Designing a minibinder against an Omp19 domain-containing protein

The target is an alkaline proteinase inhibitor/outer membrane lipoprotein Omp19 domain-containing protein from Hyphomicrobiales.

Target sequence: MSVARLLRTCFIQAPLIPFAMLAALSAEPAGADEPLAKVIADGKPWEMFVVKRRASNILVFRPDGGGTISDGLASIHPTWRAVPGGICVRPKPGDAERCLDLARTKDGIAASQNGRTVWVLKR

Starting binder sequence: NEDDIMLILLEEMEQEVRRAEAEVEEAEKEGGGNKKKKKEKIKKIRKLRKKYLYLLFQMLFPPPQ

The two are predicted to dock like this:
């Protein structure tokens, strides 16, 4: 009686789903788009053309969630994370994230807010 | 509009930083009798760069509206 009670108490509120079912439900089709944020974040430099500046920065995002954005005068060292359809960027620890939508275009990877392109990454 | 004003401010800050850097470089060529004035110029450059970075970030990642 006491041994069976201990085992039931430990696992009453955490029913286990079979791993095969979870893996099948979590599996994505081979043709699913990889998040563009992860395509961007390969540790190699991008020319980041900023539409309103009519000038480019250099963007480097790394797989570890770190990065740099620079223009020869100054650099920022943001962190980033992938989100569905976009990227969220935090300029330094403790700051709020800012998020942009990402899309492929013929000119590169465009980032937009409210349908307005903010910058385009080119290689 | 406000986006054009922000661009103008960013470009003015860039020019101000570059001008201040040139003044420090020129002071170094003149020789080192004026360390206090050079130190004050370097502090000014740091403040200008901080303002520039803030404006640059707002342009790259605009606040939500």
């Amino acid at each position: 009686m006491s041994v069976a009670r201990l085992l039931r108490t430990c696992f009453i509120q955490a029913p286990l789903i079979p791993f095969a079912m979870l893996a099948a439900l979590s599996a994505e089709p081979a043709g699913a788009d990889e998040p563009l944020a992860k395509v961007i974040a390969d540790g190699k430099p991008w020319e980041m053309f900023v539409v309103k500046r009519r000038a480019s920065n250099i963007l480097v995002f790394r797989p570890d969630g770190g990065g740099t954005i620079s223009d020869g005068l100054a650099s920022i060292h943001p962190t980033w994370r992938a989100v569905p359809g976009g990227i969220c960027v935090r300029p330094k620890p403790g700051d709020a994230e800012r998020c942009l939508d990402l899309a492929r275009t013929k000119d590169g990877i465009a980032a937009s807010q409210n349908g307005r392109t903010v910058w385009v990454l080119k290689r | 509009n406000e986006d054009d004003i922000m661009l103008i401010l960013l470009e003015e800050m860039e020019q101000e930083v570059r001008r201040a850097e040139a003044e420090v470089e020129e002071a170094e060529k003149e020789g080192g009798g004026n360390k206090k004035k050079k130190k004050e110029k370097i502090k000014k450059i740091r403040k200008l760069r901080k303002k520039y970075l803030y404006l640059l970030f707002q342009m790259l990642f605009p606040p939500p509206q």

Every structure here is a computed model of target and binder, and every outcome is a prediction rather than a measurement.

Would R49K, F57P and F61Y strengthen the binder's grip on the target? No, the predicted grip is far weaker. In the starting design, binder Arg49 hydrogen-bonds to the backbone of target Leu73, while Phe57 and Phe61 lie against a largely hydrophobic patch that includes target Ile76, Val89, Pro91 and Trp119. The variant cannot be placed reliably, so its contacts are unknown. Proline may disrupt the second helix, and tyrosine's hydroxyl may suit the patch poorly.

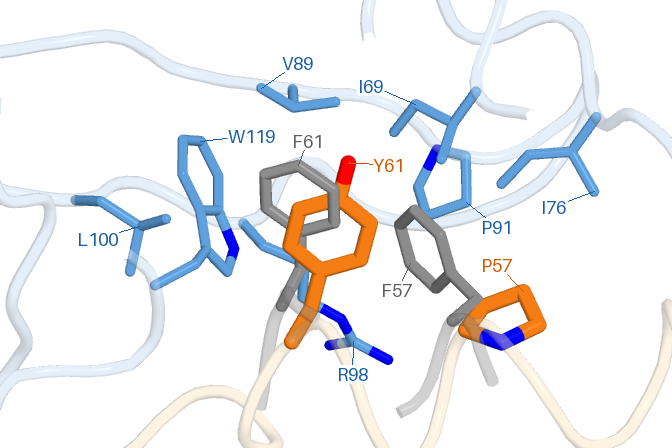
F61Y and F57P near target Ile76, Val89, Pro91 and Trp119, with old side chains in gray, new ones in orange and target residues in blue. These views use one predicted model apiece and draw its polar contacts as dashes; only those that persist from model to model count as bonds in the text.

Do L9I, V17I and Y52F make this a weaker binder? No, it is predicted to be stronger, and all three mutations carry forward into the running best. Binder Phe52 gives up tyrosine's hydrogen bonds to target Arg53 and Asp71, and neither new isoleucine makes steady contact. However, the binder's unchanged Tyr54 now rests on target Ile76, Pro91 and Lys92. That shift may explain the gain, though no single mutation can be credited.

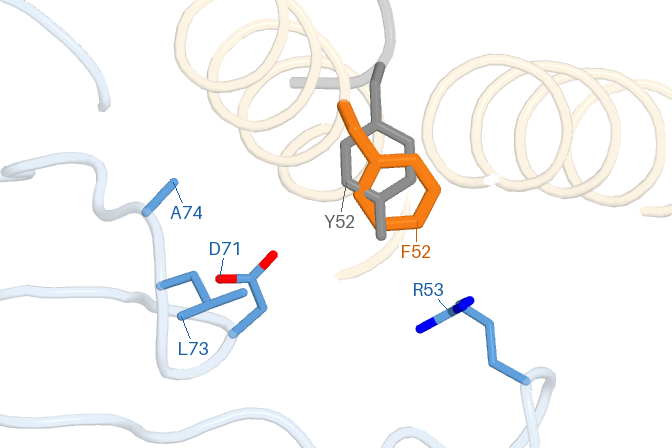
Y52F beside target Arg53, Asp71, Leu73 and Ala74.

How should the variant with D3E, Y54L and L56F rank against the running best? Far below it in predicted binding. Binder Glu3 keeps the salt bridge to target Lys52 and adds one to Arg116, and Phe56 reaches target Val50 and Arg53. But binder Leu54 holds only Ile76 of the target surface that tyrosine covered. Losing that broad ring may outweigh the additions.

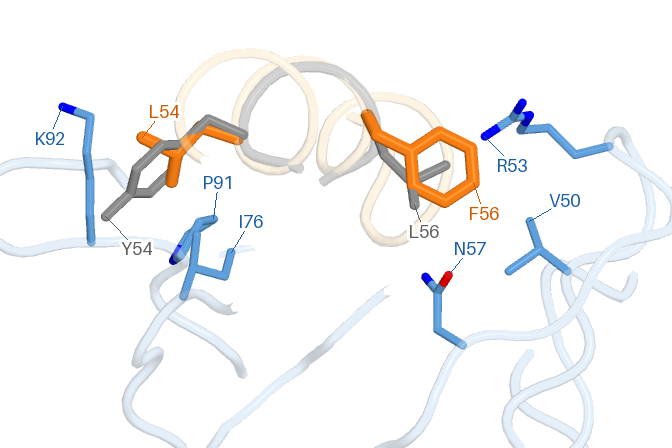
Y54L and L56F with target Val50, Arg53, Ile76, Pro91 and Lys92.

If we make E14Q, F57P and L60V, do we lose affinity? Yes, predicted affinity falls sharply. Binder Gln14 trades a salt bridge with target Arg53 for a hydrogen bond to Asp71. Pro57 retains target Ile76 but loses Ile69, Val89 and Pro91, and the shorter Val60 no longer reaches target Met48 or Val50. Both smaller side chains probably leave hydrophobic surface uncovered.

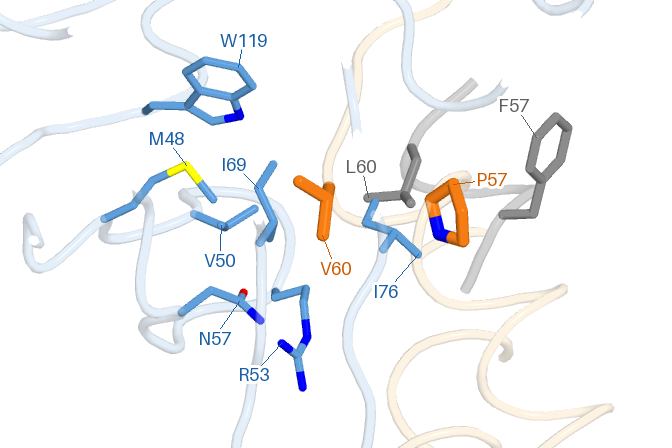
L60V and F57P near target Met48, Val50, Ile69 and Ile76, with the old binder laid onto the new pose.

Does the variant with R49K, L56D and F57Y bind more tightly than the running best? No, it is expected to bind much less tightly. Binder Asp56 gains a salt bridge to target Arg53, but Lys49 lacks the one arginine made to target Asp71. Binder Tyr57 keeps most of phenylalanine's contacts while losing target Val89, perhaps because a hydroxyl is unwelcome among these nonpolar side chains.

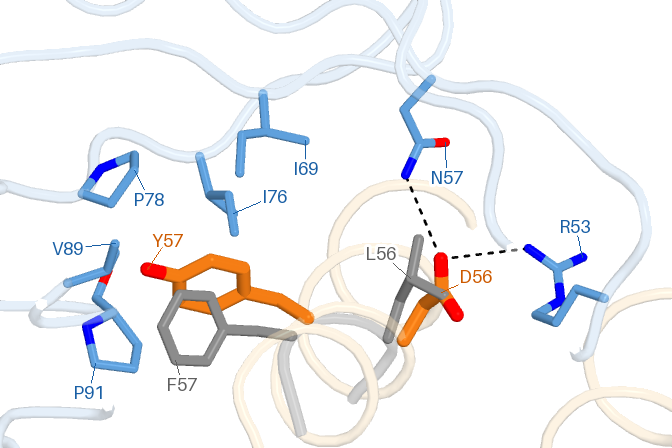
F57Y and L56D with target Arg53, Ile69, Ile76, Val89 and Pro91.

What do L7I, R46M and R49K do to the strength of the complex? They weaken it in the model. Binder Ile7 loses leucine's contact with target Arg53, and Met46 gives up a glancing one with target Ala74. Binder Lys49 hydrogen-bonds to the backbone of target Leu73 but again fails to pair with Asp71. Arginine's longer reach and broader charged tip may matter here.

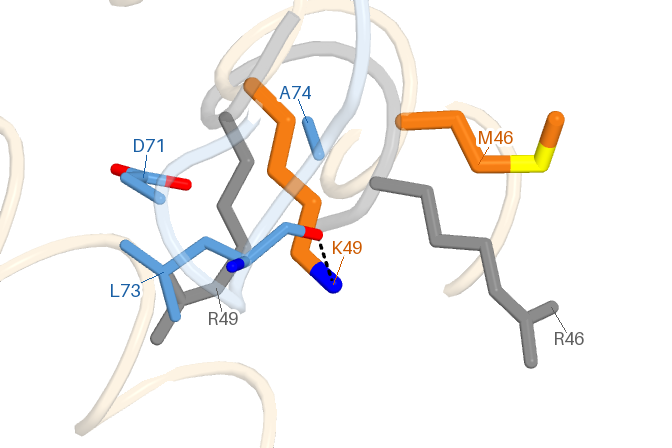
R49K and R46M near target Asp71, Leu73 and Ala74.

Would L53K, L60A and F61W tighten the binder's hold? No, the computed hold is far weaker, and no dependable pose emerges. In the running best, binder Leu53 covers target Ser70 and Ala74 through Ile76, while Leu60 and Phe61 both meet target Trp119. Adding a charge, shortening a leucine and enlarging a ring could each upset this fit.

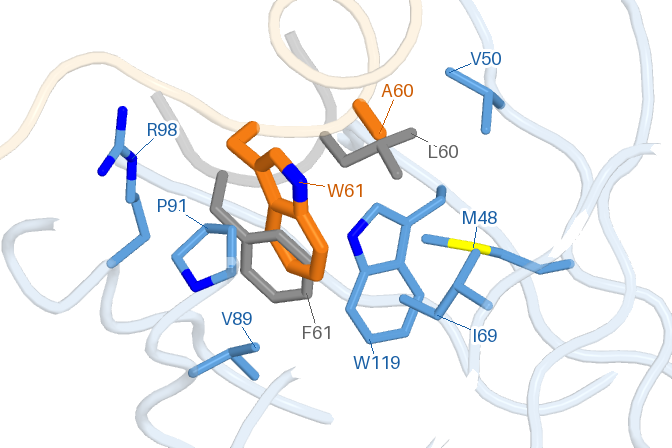
F61W and L60A among target Met48, Val50, Val89 and Trp119.

Do F52L, Y54F and P62A make the binder weaker? Yes, much weaker by prediction. Binder Leu52 has no steady contact, and Phe54 keeps target Ile76 and Lys92 but loses Pro91. Binder Ala62 preserves the backbone hydrogen bond to target Gln113 without proline's packing against Gln113 and Val118. Proline's rigidity may also help hold the binder's tail in place.

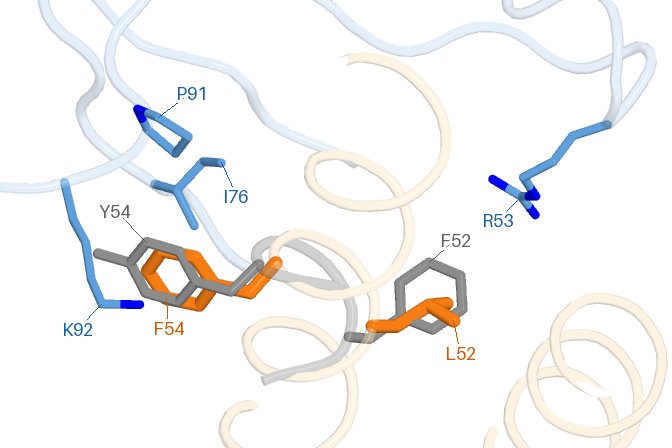
Y54F and F52L with target Arg53, Ile76, Pro91 and Lys92.

Where should the variant with L10E, L53F and L60F rank? Below the running best in modelled binding. Binder Glu10 pairs with target Arg53 but sits near the like-charged Asp71. Both new rings reach additional target residues, yet the binder's Phe57 loses target Ile69 and Val89. The extra bulk may displace a neighbor that already fitted well.

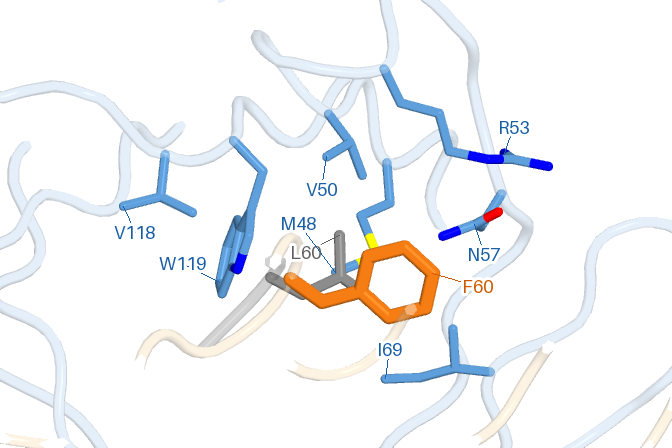
L60F among target Met48, Val50, Asn57, Ile69 and Trp119.

Do E21T, R46L and M59L cost us affinity? No, predicted affinity rises, and all three mutations join the running best. Binder position 21 still has no steady contact, Leu46 grazes target Ala74 as arginine did, and Leu59 lies against target Arg53 as methionine did. The contacts do not explain this gain.

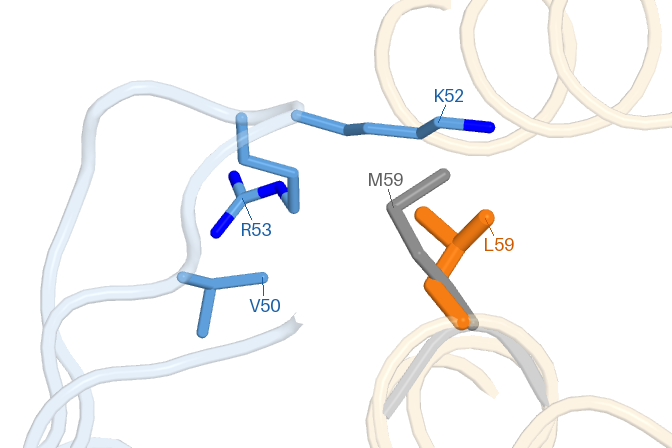
M59L beside target Val50, Lys52 and Arg53.

Does the variant with L7M, A22D and K38F bind more tightly? No, it is predicted to bind about as tightly, and the running best stays. Binder Met7 adds target Arg53 to its contact with Lys52. Near the start of the target chain, Arg8 forms a salt bridge with binder Asp22, and Val3 brushes binder Phe38. These outlying contacts bring no evident benefit.

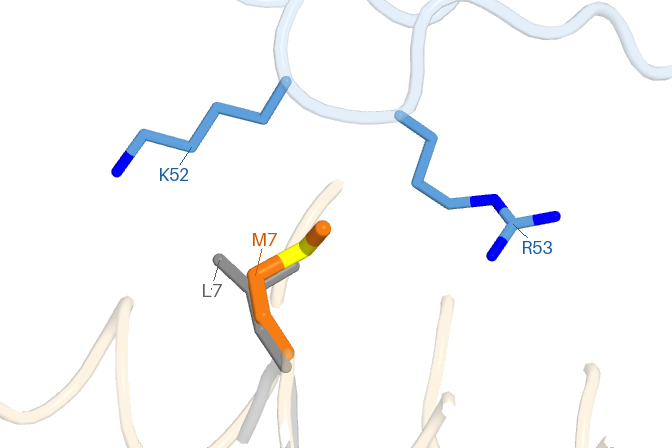
L7M near target Lys52 and Arg53, with the old binder laid onto the new pose.

How do R49V, Y54E and P63H affect the strength of the complex? They greatly weaken the modelled complex. Binder Val49 cannot form the salt bridge to target Asp71, and Glu54 abandons target Ile76, Pro91 and Lys92. Binder His63 adds a hydrogen bond to target Arg98, which is probably too little to offset those losses.

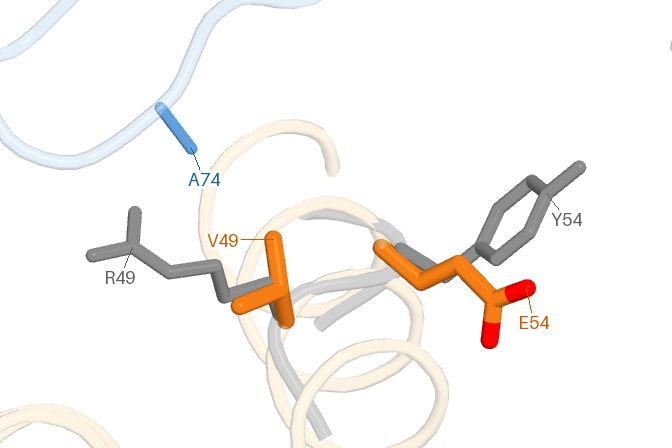
R49V and Y54E with target Ala74, the old binder laid onto the new pose.

Would L7E, L53W and P63E strengthen the grip? No, it is predicted to weaken greatly. Binder Glu7 and Glu63 form salt bridges with target Arg53 and Arg98 respectively, and Trp53 spreads onto target Ile69 and Asp71. Meanwhile, binder Arg49 loses its salt bridge to Asp71, Tyr54 leaves Ile76, and Phe57 leaves Ile69. As with phenylalanine, a large ring at binder position 53 seems to crowd its neighbors.

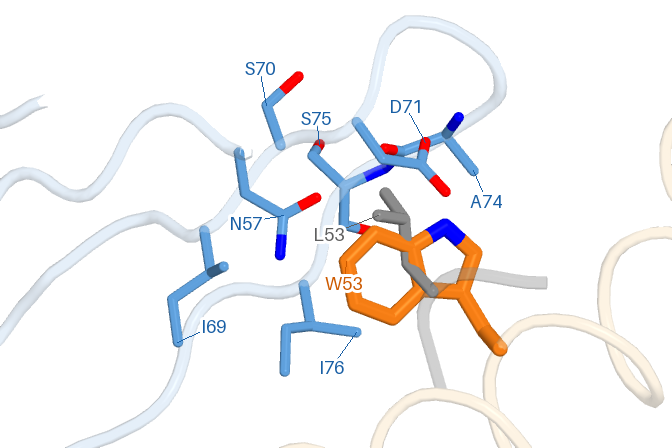
L53W with target Ile69, Ser70, Asp71, Ala74, Ser75 and Ile76.

Do L10K, Y54D and F61L make for a weaker binder? Yes, a far weaker one in the prediction, with too uncertain a pose to read new contacts. Binder Leu10 lay close to target Arg53, where lysine might be repelled. The other mutations remove the binder rings that covered target Ile76 and Pro91 at one site, and Val89, Leu100 and Trp119 at another.

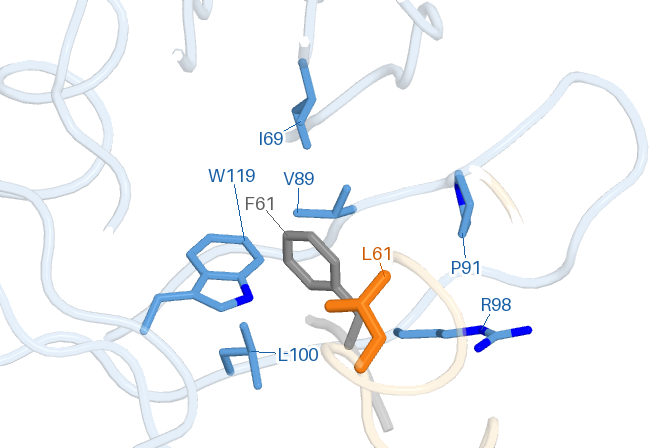
F61L near target Val89, Arg98, Leu100 and Trp119.

How should the variant with K50R, L53Q and P63M rank against the running best? Far lower in expected binding. Binder Arg50 loses lysine's light touch on the target, and Met63 lacks proline's backbone hydrogen bond to target Gln113. Binder Gln53 bonds to the backbone of target Ser75 but leaves Ser70, while Arg49 loses its salt bridge to target Asp71. The new polar bond apparently cannot compensate.

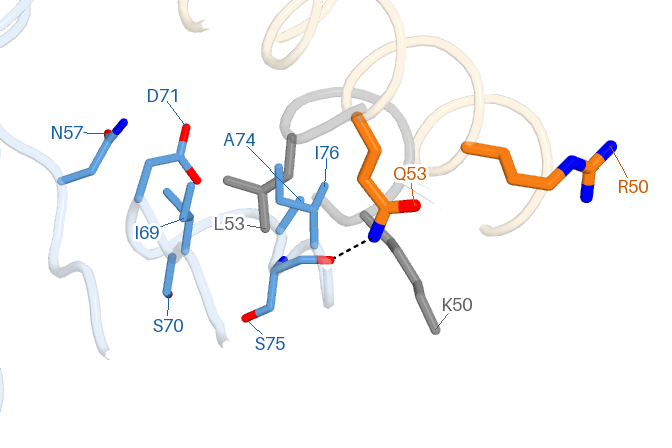
L53Q and K50R near target Ser70, Ala74, Ser75 and Ile76.

If we make F52L, Q58R and P64L, does affinity drop? Yes, computed affinity falls. Binder Leu52 loses phenylalanine's contact with target Arg53, and Leu64, like proline, stays at the fringe. Binder Gln58 hydrogen-bonded to target Arg98, whereas Arg58 puts a positive charge beside it, so repulsion is a plausible contributor.

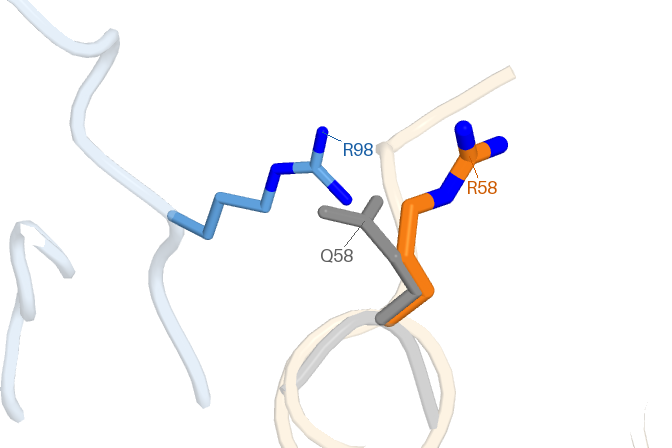
Q58R beside target Arg98.

Does the variant with L53F, L56F and L60E hold the target more tightly? No, far less tightly by prediction, and the model cannot settle on a pose. Binder Leu60 sat among target Met48, Val50, Ile69 and Trp119, where burying glutamate's charge would probably be costly. The two new rings may also crowd the interface.

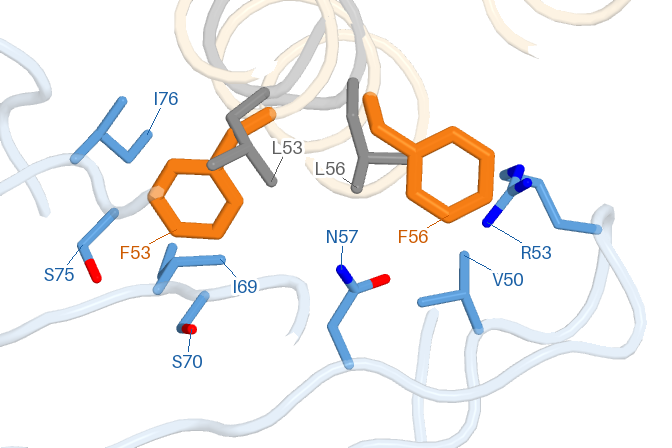
L53F and L56F near target Val50, Arg53, Ile69 and Ile76, with the variant laid onto the earlier design's pose.

The best design overall carries L9I, V17I, E21T, R46L, Y52F and M59L. It is predicted to bind far better than the starting design, with a confidently modelled interface.

Final binder sequence: NEDDIMLIILEEMEQEIRRATAEVEEAEKEGGGNKKKKKEKIKKILKLRKKFLYLLFQLLFPPPQ

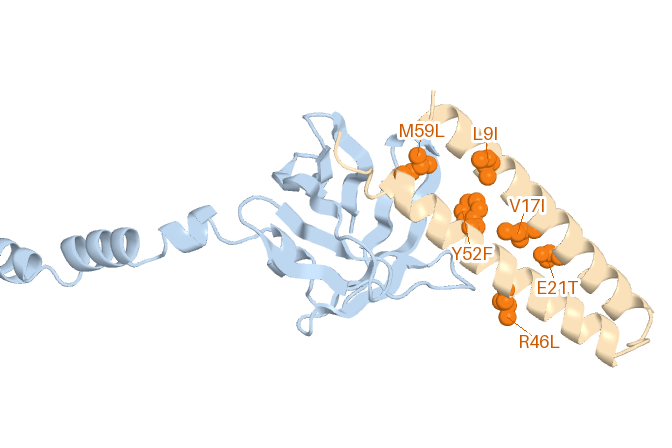
The whole final complex, with the target in pale blue, the binder in pale orange and side chains that differ from the start as orange spheres.

Because the mutations came in groups, preferences at single positions remain inferences. The predictions favor a closely fitted hydrophobic face on the binder's second helix and the loop after it: Leu53 over target Ala74 through Ile76, Tyr54 on Ile76, Pro91 and Lys92, Phe57 on Ile69, Val89 and Pro91, Leu60 on Met48, Val50 and Trp119, and Phe61 on Val89, Leu100 and Trp119.

Around this face, the models favor binder Asp3, Glu14 and Arg49 paired with target Lys52, Arg53 and Asp71 respectively, and a neutral Gln58 bonding to target Arg98. Binder Phe52, Leu56 and Leu59 rest on target Arg53, while Pro62 and Pro63 offer backbone hydrogen bonds to target Gln113.

The predictions argue against shrinking, enlarging or charging the central hydrophobic side chains, putting proline in the second helix, replacing binder Arg49, or placing a positive charge beside target Arg98. New salt bridges and wider contacts are not expected to help when they come at the expense of that central fit.